# Editing a nanobody against a Rhizobium DUF982 protein

The target was a DUF982 domain-containing protein from Rhizobium: MCDNIYDRVWARPISVDLPKIGRIVISTAREAADCLLDHWPEDHSHAYDEALRICLDVYEGNEMPEAARAAFIRAARTVAVPVIFLEPRGSDQ

The starting binder was this nanobody, numbered sequentially along its chain: QVQLQESGGGLVQAGGSLRLSCAASGIISGSYLMAWYRQTPGKQRERIAIIFSSGSTIYVDSVKGRFTISRDDAKNTMYLQMNSLIPEDTAVYYCNLFRFGPEYITMFWGRGTQVTVSS

Every structure and binding outcome here came from computer prediction, and none was measured in an experiment.

## The CDR loops and the target's Asp49 to Leu56 stretch

Let's begin with I50D + F98Y, which was predicted to perform worse than the starting nanobody, our reference. The binder's Ile50, in CDR2, had grazed target Arg53, while Phe98 in CDR3 had rested against target Leu56. The model could not place the variant reliably, so we can only suspect that these nonpolar positions took poorly to added polarity.

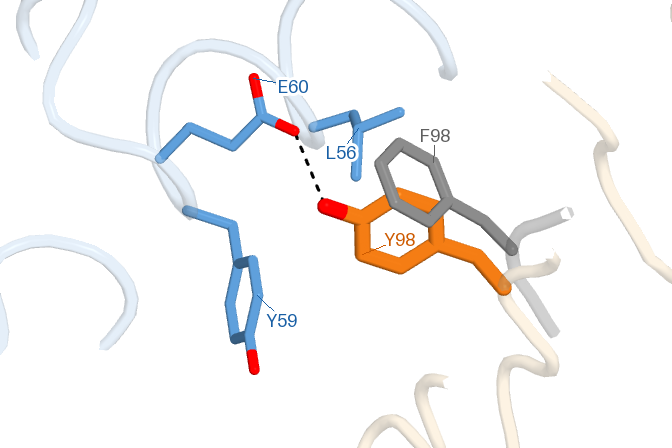
F98Y beside target Leu56, Tyr59 and Glu60, with the old side chain gray, the new one orange and target residues blue, as in all the close-ups. These views use one predicted model apiece and draw its polar contacts as dashes; the description keeps to bonds found in a majority of the models.

For L33Y + F52H, the computed verdict was a large loss. Leu33 in CDR1 had made no lasting contact, but Phe52 in CDR2 had lain against target Asp49 and Leu52. Histidine is smaller and more polar, and may have covered that leucine poorly, though the variant's placement was too uncertain to tell.

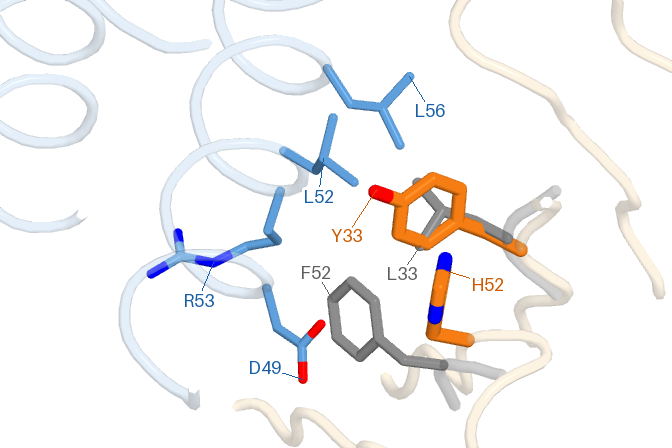
L33Y + F52H laid onto the earlier design's pose, with target Asp49, Leu52, Arg53 and Leu56.

S54L + F98I was predicted to stabilize binding. In CDR2, Ser54 had only brushed target Asp49, whereas the longer leucine reached His44 in a target loop. Ile98 kept the contact with target Leu56. Elsewhere, binder Ser31 met target Leu37, and binder Phe100 lost target Leu52. Covering the histidine ring plausibly helped, but we cannot divide the credit. Both edits went into the new reference.

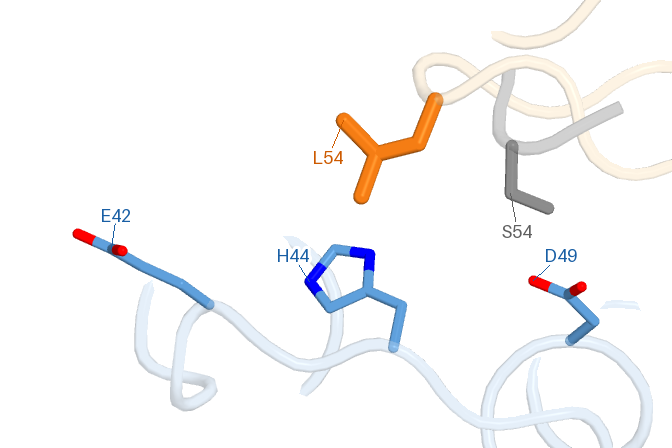
S54L with target Glu42, His44 and Asp49.

With F52N + I98L, a great deal of predicted affinity was lost. Asn52 made a hydrogen bond to target Tyr48 in place of the phenylalanine's contacts with Asp49 and Leu52, and Leu98 scarcely reached target Leu56. Binder Leu33 and Ile50 picked up contacts with target leucines, while binder Ile58 lost target Glu50 and binder Met107 lost target Glu60. The rearrangement apparently did not repay the lost packing.

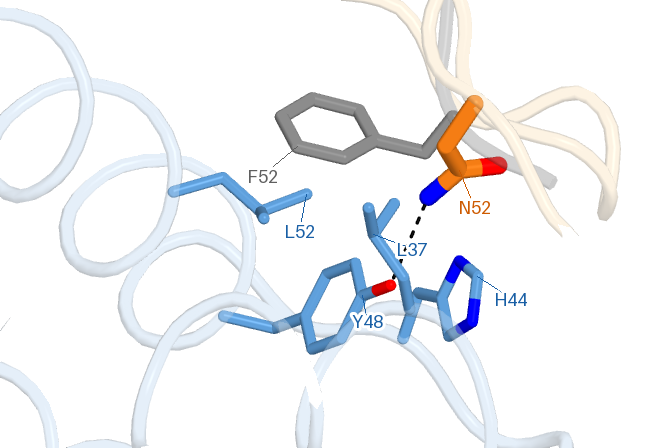
F52N, with the old binder laid onto the new pose, near target Leu37, His44, Tyr48 and Leu52.

The I50Y + I58Y design was expected to bind far less tightly than the reference. Within CDR2, Ile50 had been just touching target Leu56, and Ile58 had fitted against Asp49, Glu50 and Arg53 on the target's helix. Bulky rings may have crowded this face, but no dependable arrangement emerged to confirm it.

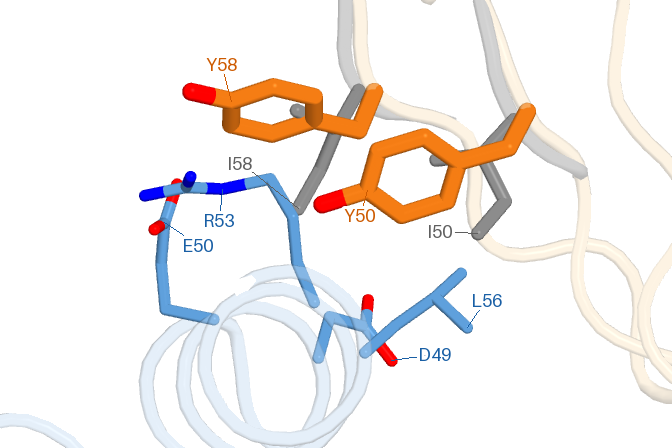
I50Y + I58Y laid onto the earlier design's pose, with target Asp49, Glu50, Arg53 and Leu56.

## The patch at Leu37 and Asp38, and the CDR2 face

Against the target, S31K + Y104G performed better than the reference in the prediction. In CDR1, Ser31 had simply leaned on target Leu37. Lysine kept that contact, hydrogen-bonded to the leucine's backbone and formed a salt bridge with target Asp38. Its long chain and charged tip suit a leucine next to an acid. CDR3 position 104 only skimmed target Arg30 before and after, so lysine was the likelier contributor, though it was never tested alone. This design became the reference.

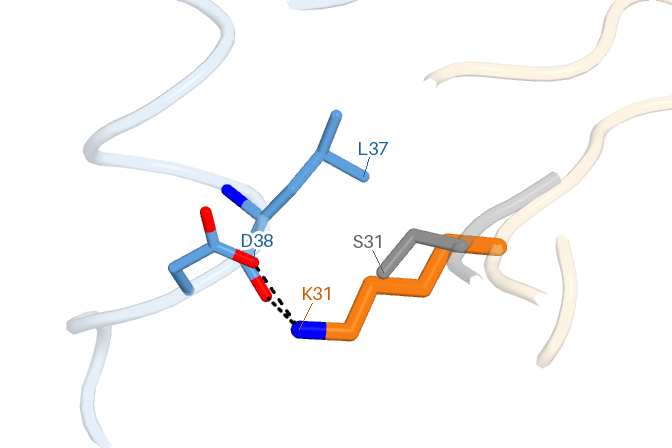
S31K with target Leu37 and Asp38.

The modelled verdict on F52R + I58D was a heavy loss. Binder Phe52 had covered target Asp49 and Leu52, and binder Ile58 had met Asp49, Glu50 and Arg53. You might expect charges to find partners there, yet the model found no convincing way to seat the variant. Perhaps the nonpolar surface mattered more, and Asp58 also risked repulsion from the target's acids.

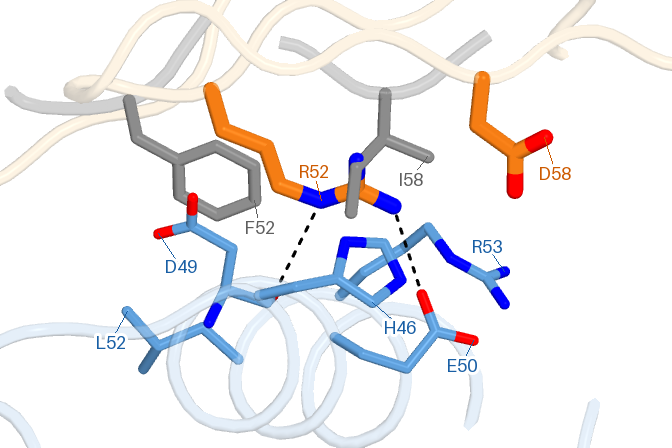
F52R + I58D with target His46, Asp49, Glu50, Leu52 and Arg53.

L54D + S56H came out as strongly destabilizing for predicted binding. Asp54 gave up the leucine's contact with target His44 and sat near the like charge of target Asp49. His56, also in CDR2, kept the serine's hydrogen bond to Asp49 and pressed against it. The binder's Lys31 salt bridge disappeared, as did its Ile58 contact with target Glu50 and its Met107 contact with target Leu56. Repulsion was one plausible cause.

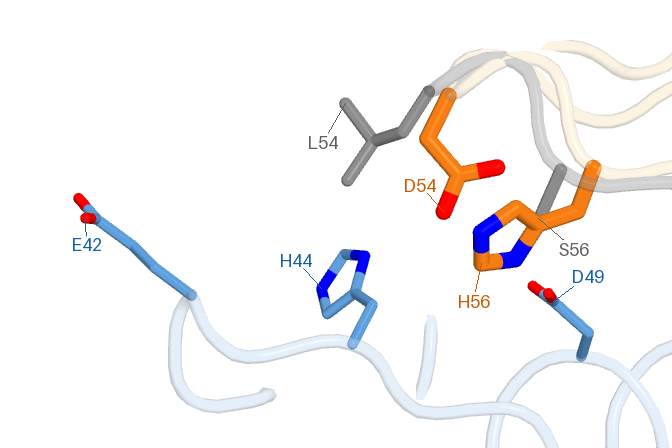
L54D + S56H with target Glu42, His44 and Asp49.

As a result of S56L + F100Y, computed affinity fell sharply. Binder Ser56 had hydrogen-bonded to target Asp49, which a leucine side chain cannot do. Phe100 in CDR3 had sat against target Leu37, where tyrosine's hydroxyl might lack a partner. Either could have mattered, since the variant had no trustworthy placement to inspect.

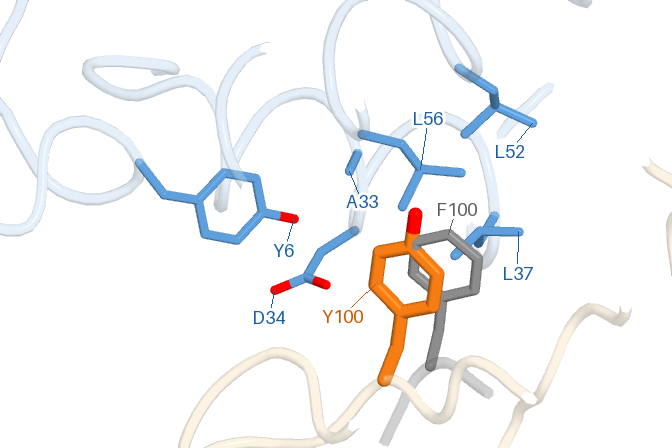
F100Y with target Tyr6, Ala33, Asp34, Leu37, Leu52 and Leu56.

F52I + I58V was also predicted to bind much more weakly than the reference. Ile52 still met target Asp49 and Leu52, but the shorter Val58 lost Glu50 and only grazed Asp49 and Arg53. Binder Met107 slipped off target Leu56. Both edits stayed nonpolar, which suggests that size and shape counted here too.

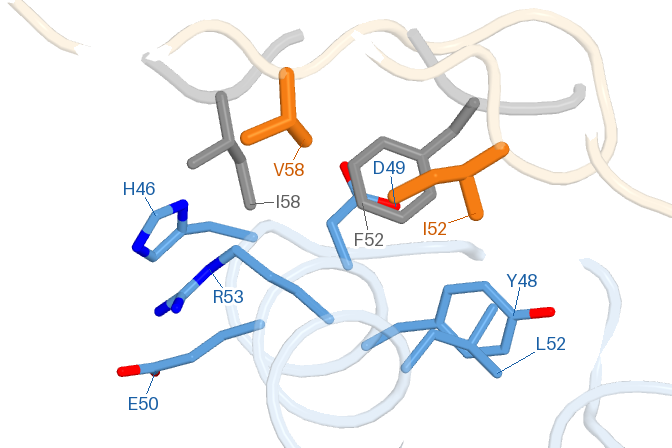
F52I + I58V with target His46, Tyr48, Asp49, Glu50, Leu52 and Arg53.

In the model, I58E + I98F performed far worse than the reference. Glu58 traded the isoleucine's broad packing for a salt bridge with target Arg53, while the restored Phe98 still met target Leu56. Binder Phe100 reached target Tyr6, and binder Arg47 no longer sat near the like-charged Arg53. However, the Lys31 salt bridge and the Met107 contact with Leu56 were lost. A new ion pair evidently did not guarantee a better interface.

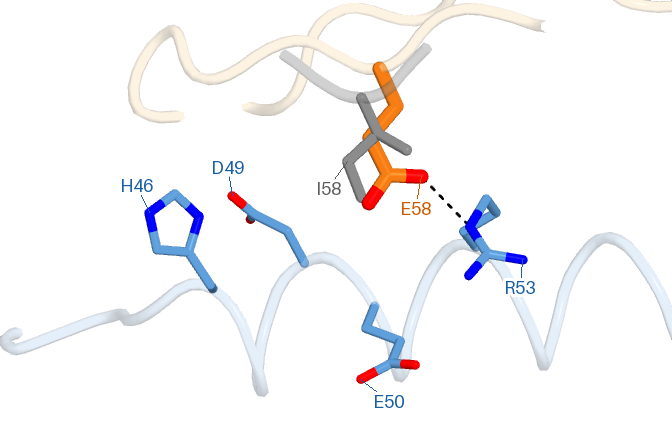
I58E with target His46, Asp49, Glu50 and Arg53.

## The edges of the site: His44, Tyr59 and the acidic patch

For L54F + I105L, the predicted verdict was a loss. Phe54 lay against target His44, as leucine had. Leu105 in CDR3 preserved the isoleucine's contacts with target Tyr6 and Tyr59, including the backbone hydrogen bond to Tyr59. The contacts did not explain this result.

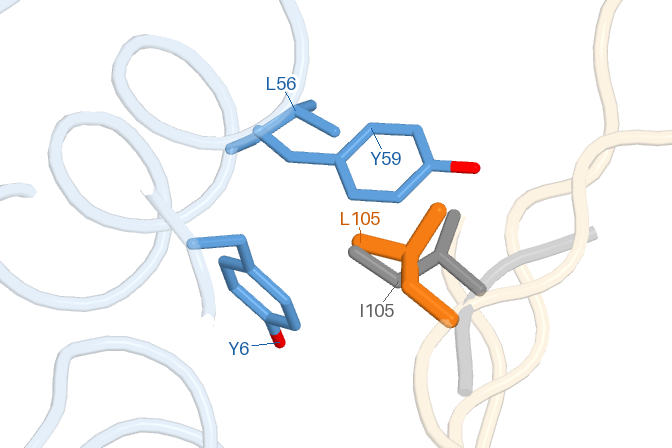
I105L with target Tyr6, Leu56 and Tyr59.

K31N + L54D was computed to destabilize binding severely. Asn31 still touched target Leu37, but lost the bond to its backbone and offered Asp38 a hydrogen bond in place of a salt bridge. This time Asp54 stayed against target His44 and hydrogen-bonded to it. Binder Ile58 again lost target Glu50, and binder Met107 lost target Leu56. Removing a positive charge and adding a negative one probably suited this acidic surface poorly.

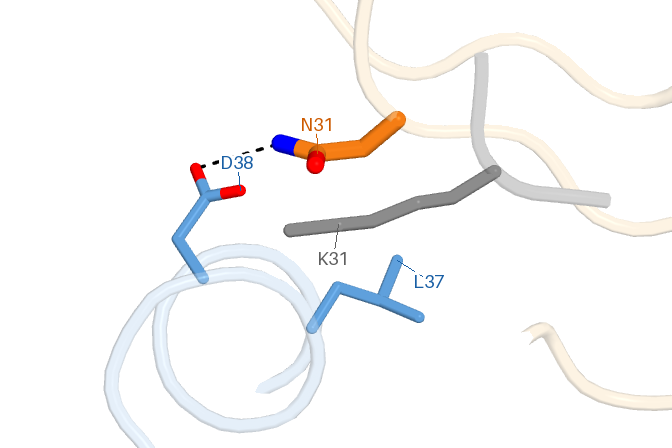
K31N with target Leu37 and Asp38.

With I58L + I105V, predicted affinity was essentially neither gained nor lost. Leu58 kept the contacts with target Asp49, Glu50 and Arg53, and Val105 kept those with Tyr6 and Tyr59, backbone hydrogen bond included. Binder Arg47 was no longer close to target Arg53, with no net benefit. These similar side chains seemed adequate substitutes, and the reference stayed as it was.

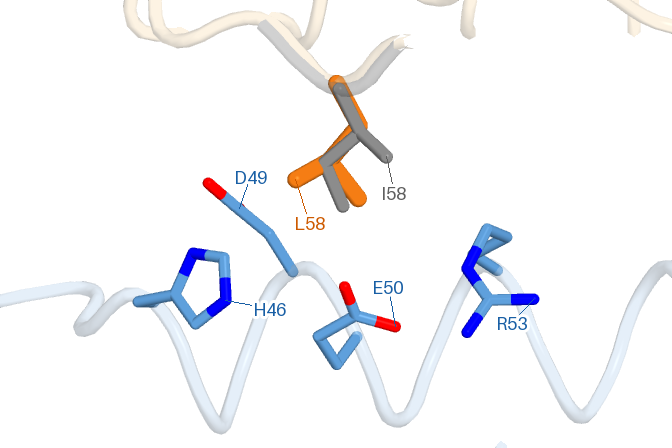
I58L with target His46, Asp49, Glu50 and Arg53.

The K31R + P102V design was predicted to bind more tightly than the reference. Arg31 gave up lysine's hydrogen bond to the target Leu37 backbone, but lay along Leu37 and Asp38 and formed salt bridges with both Asp34 and Asp38. Its broad guanidinium group is well suited to spanning acids a helical turn apart. In CDR3, Pro102 had lacked a stable contact, and valine just brushed target Arg30. Arginine offered the clearer explanation, although a change in loop flexibility could have contributed. Both edits were carried forward.

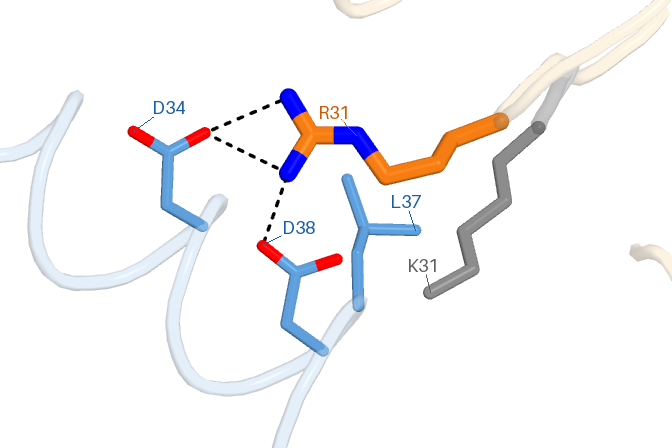
K31R with target Asp34, Leu37 and Asp38.

Against the target, S56W + V102E was predicted to perform far worse than that reference. Tryptophan put a large ring where binder Ser56 had hydrogen-bonded to target Asp49, and glutamate replaced a valine that had lightly touched target Arg30. Crowding was a possible cause, but the model could not settle on a reliable complex.

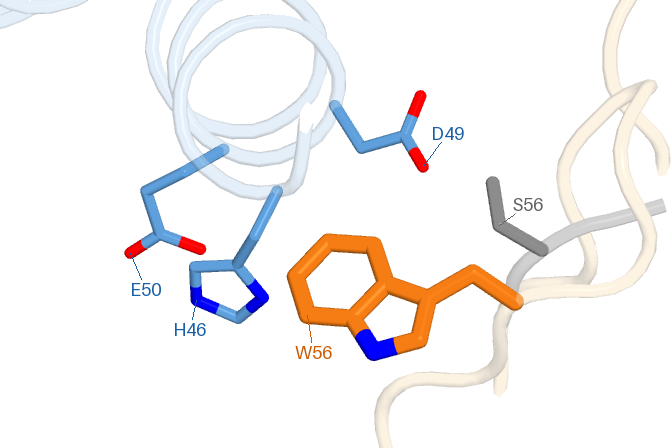
S56W with target His46, Asp49 and Glu50.

## The interface as a whole

The best design carried S31R + S54L + F98I + P102V + Y104G. It was predicted to bind far better than the starting nanobody, and its interface was modelled with confidence.

Its sequence was: QVQLQESGGGLVQAGGSLRLSCAASGIISGRYLMAWYRQTPGKQRERIAIIFSLGSTIYVDSVKGRFTISRDDAKNTMYLQMNSLIPEDTAVYYCNLIRFGVEGITMFWGRGTQVTVSS

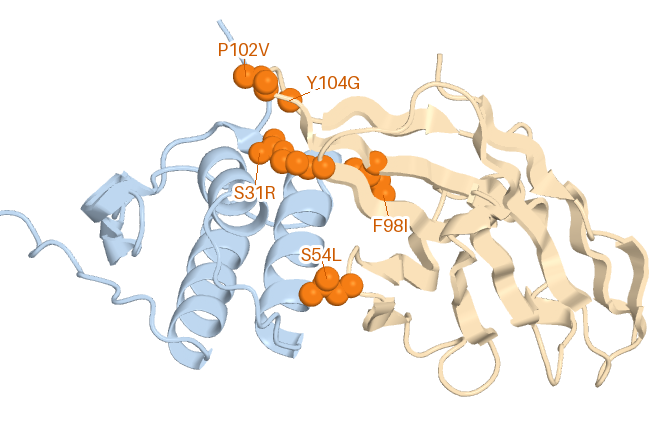
The whole final complex, with the target pale blue, the binder pale orange and side chains that differ from the start as orange spheres.

So what did this target want? Edits always came in pairs, so preferences at single positions remain inferences. The predictions favored a long, positive side chain at binder position 31, best of all arginine, facing target Asp34, Leu37 and Asp38. In CDR2 they favored Phe52 over target Leu52, Leu54 against His44, a small Ser56 bonding to Asp49, and isoleucine or leucine at 58 beside Arg53.

In CDR3, the favored designs had nonpolar side chains: Ile98 on target Leu56, Phe100 on Ala33 and Leu37, and isoleucine or valine at 105 against Tyr6 and Tyr59. Binder Met107 covered target Leu56, Tyr59 and Glu60. From the framework, Tyr37 hydrogen-bonded to target Glu60, and Arg47 formed salt bridges with Asp57 and Glu60, although these three binder residues were never varied.

The predictions argued against acids at binder positions 50, 54 and 58, larger side chains at 56, and any of the tested replacements for Phe52. Above all, they favored keeping the close nonpolar fit along the target's helices and adding positive charge at the acidic edge.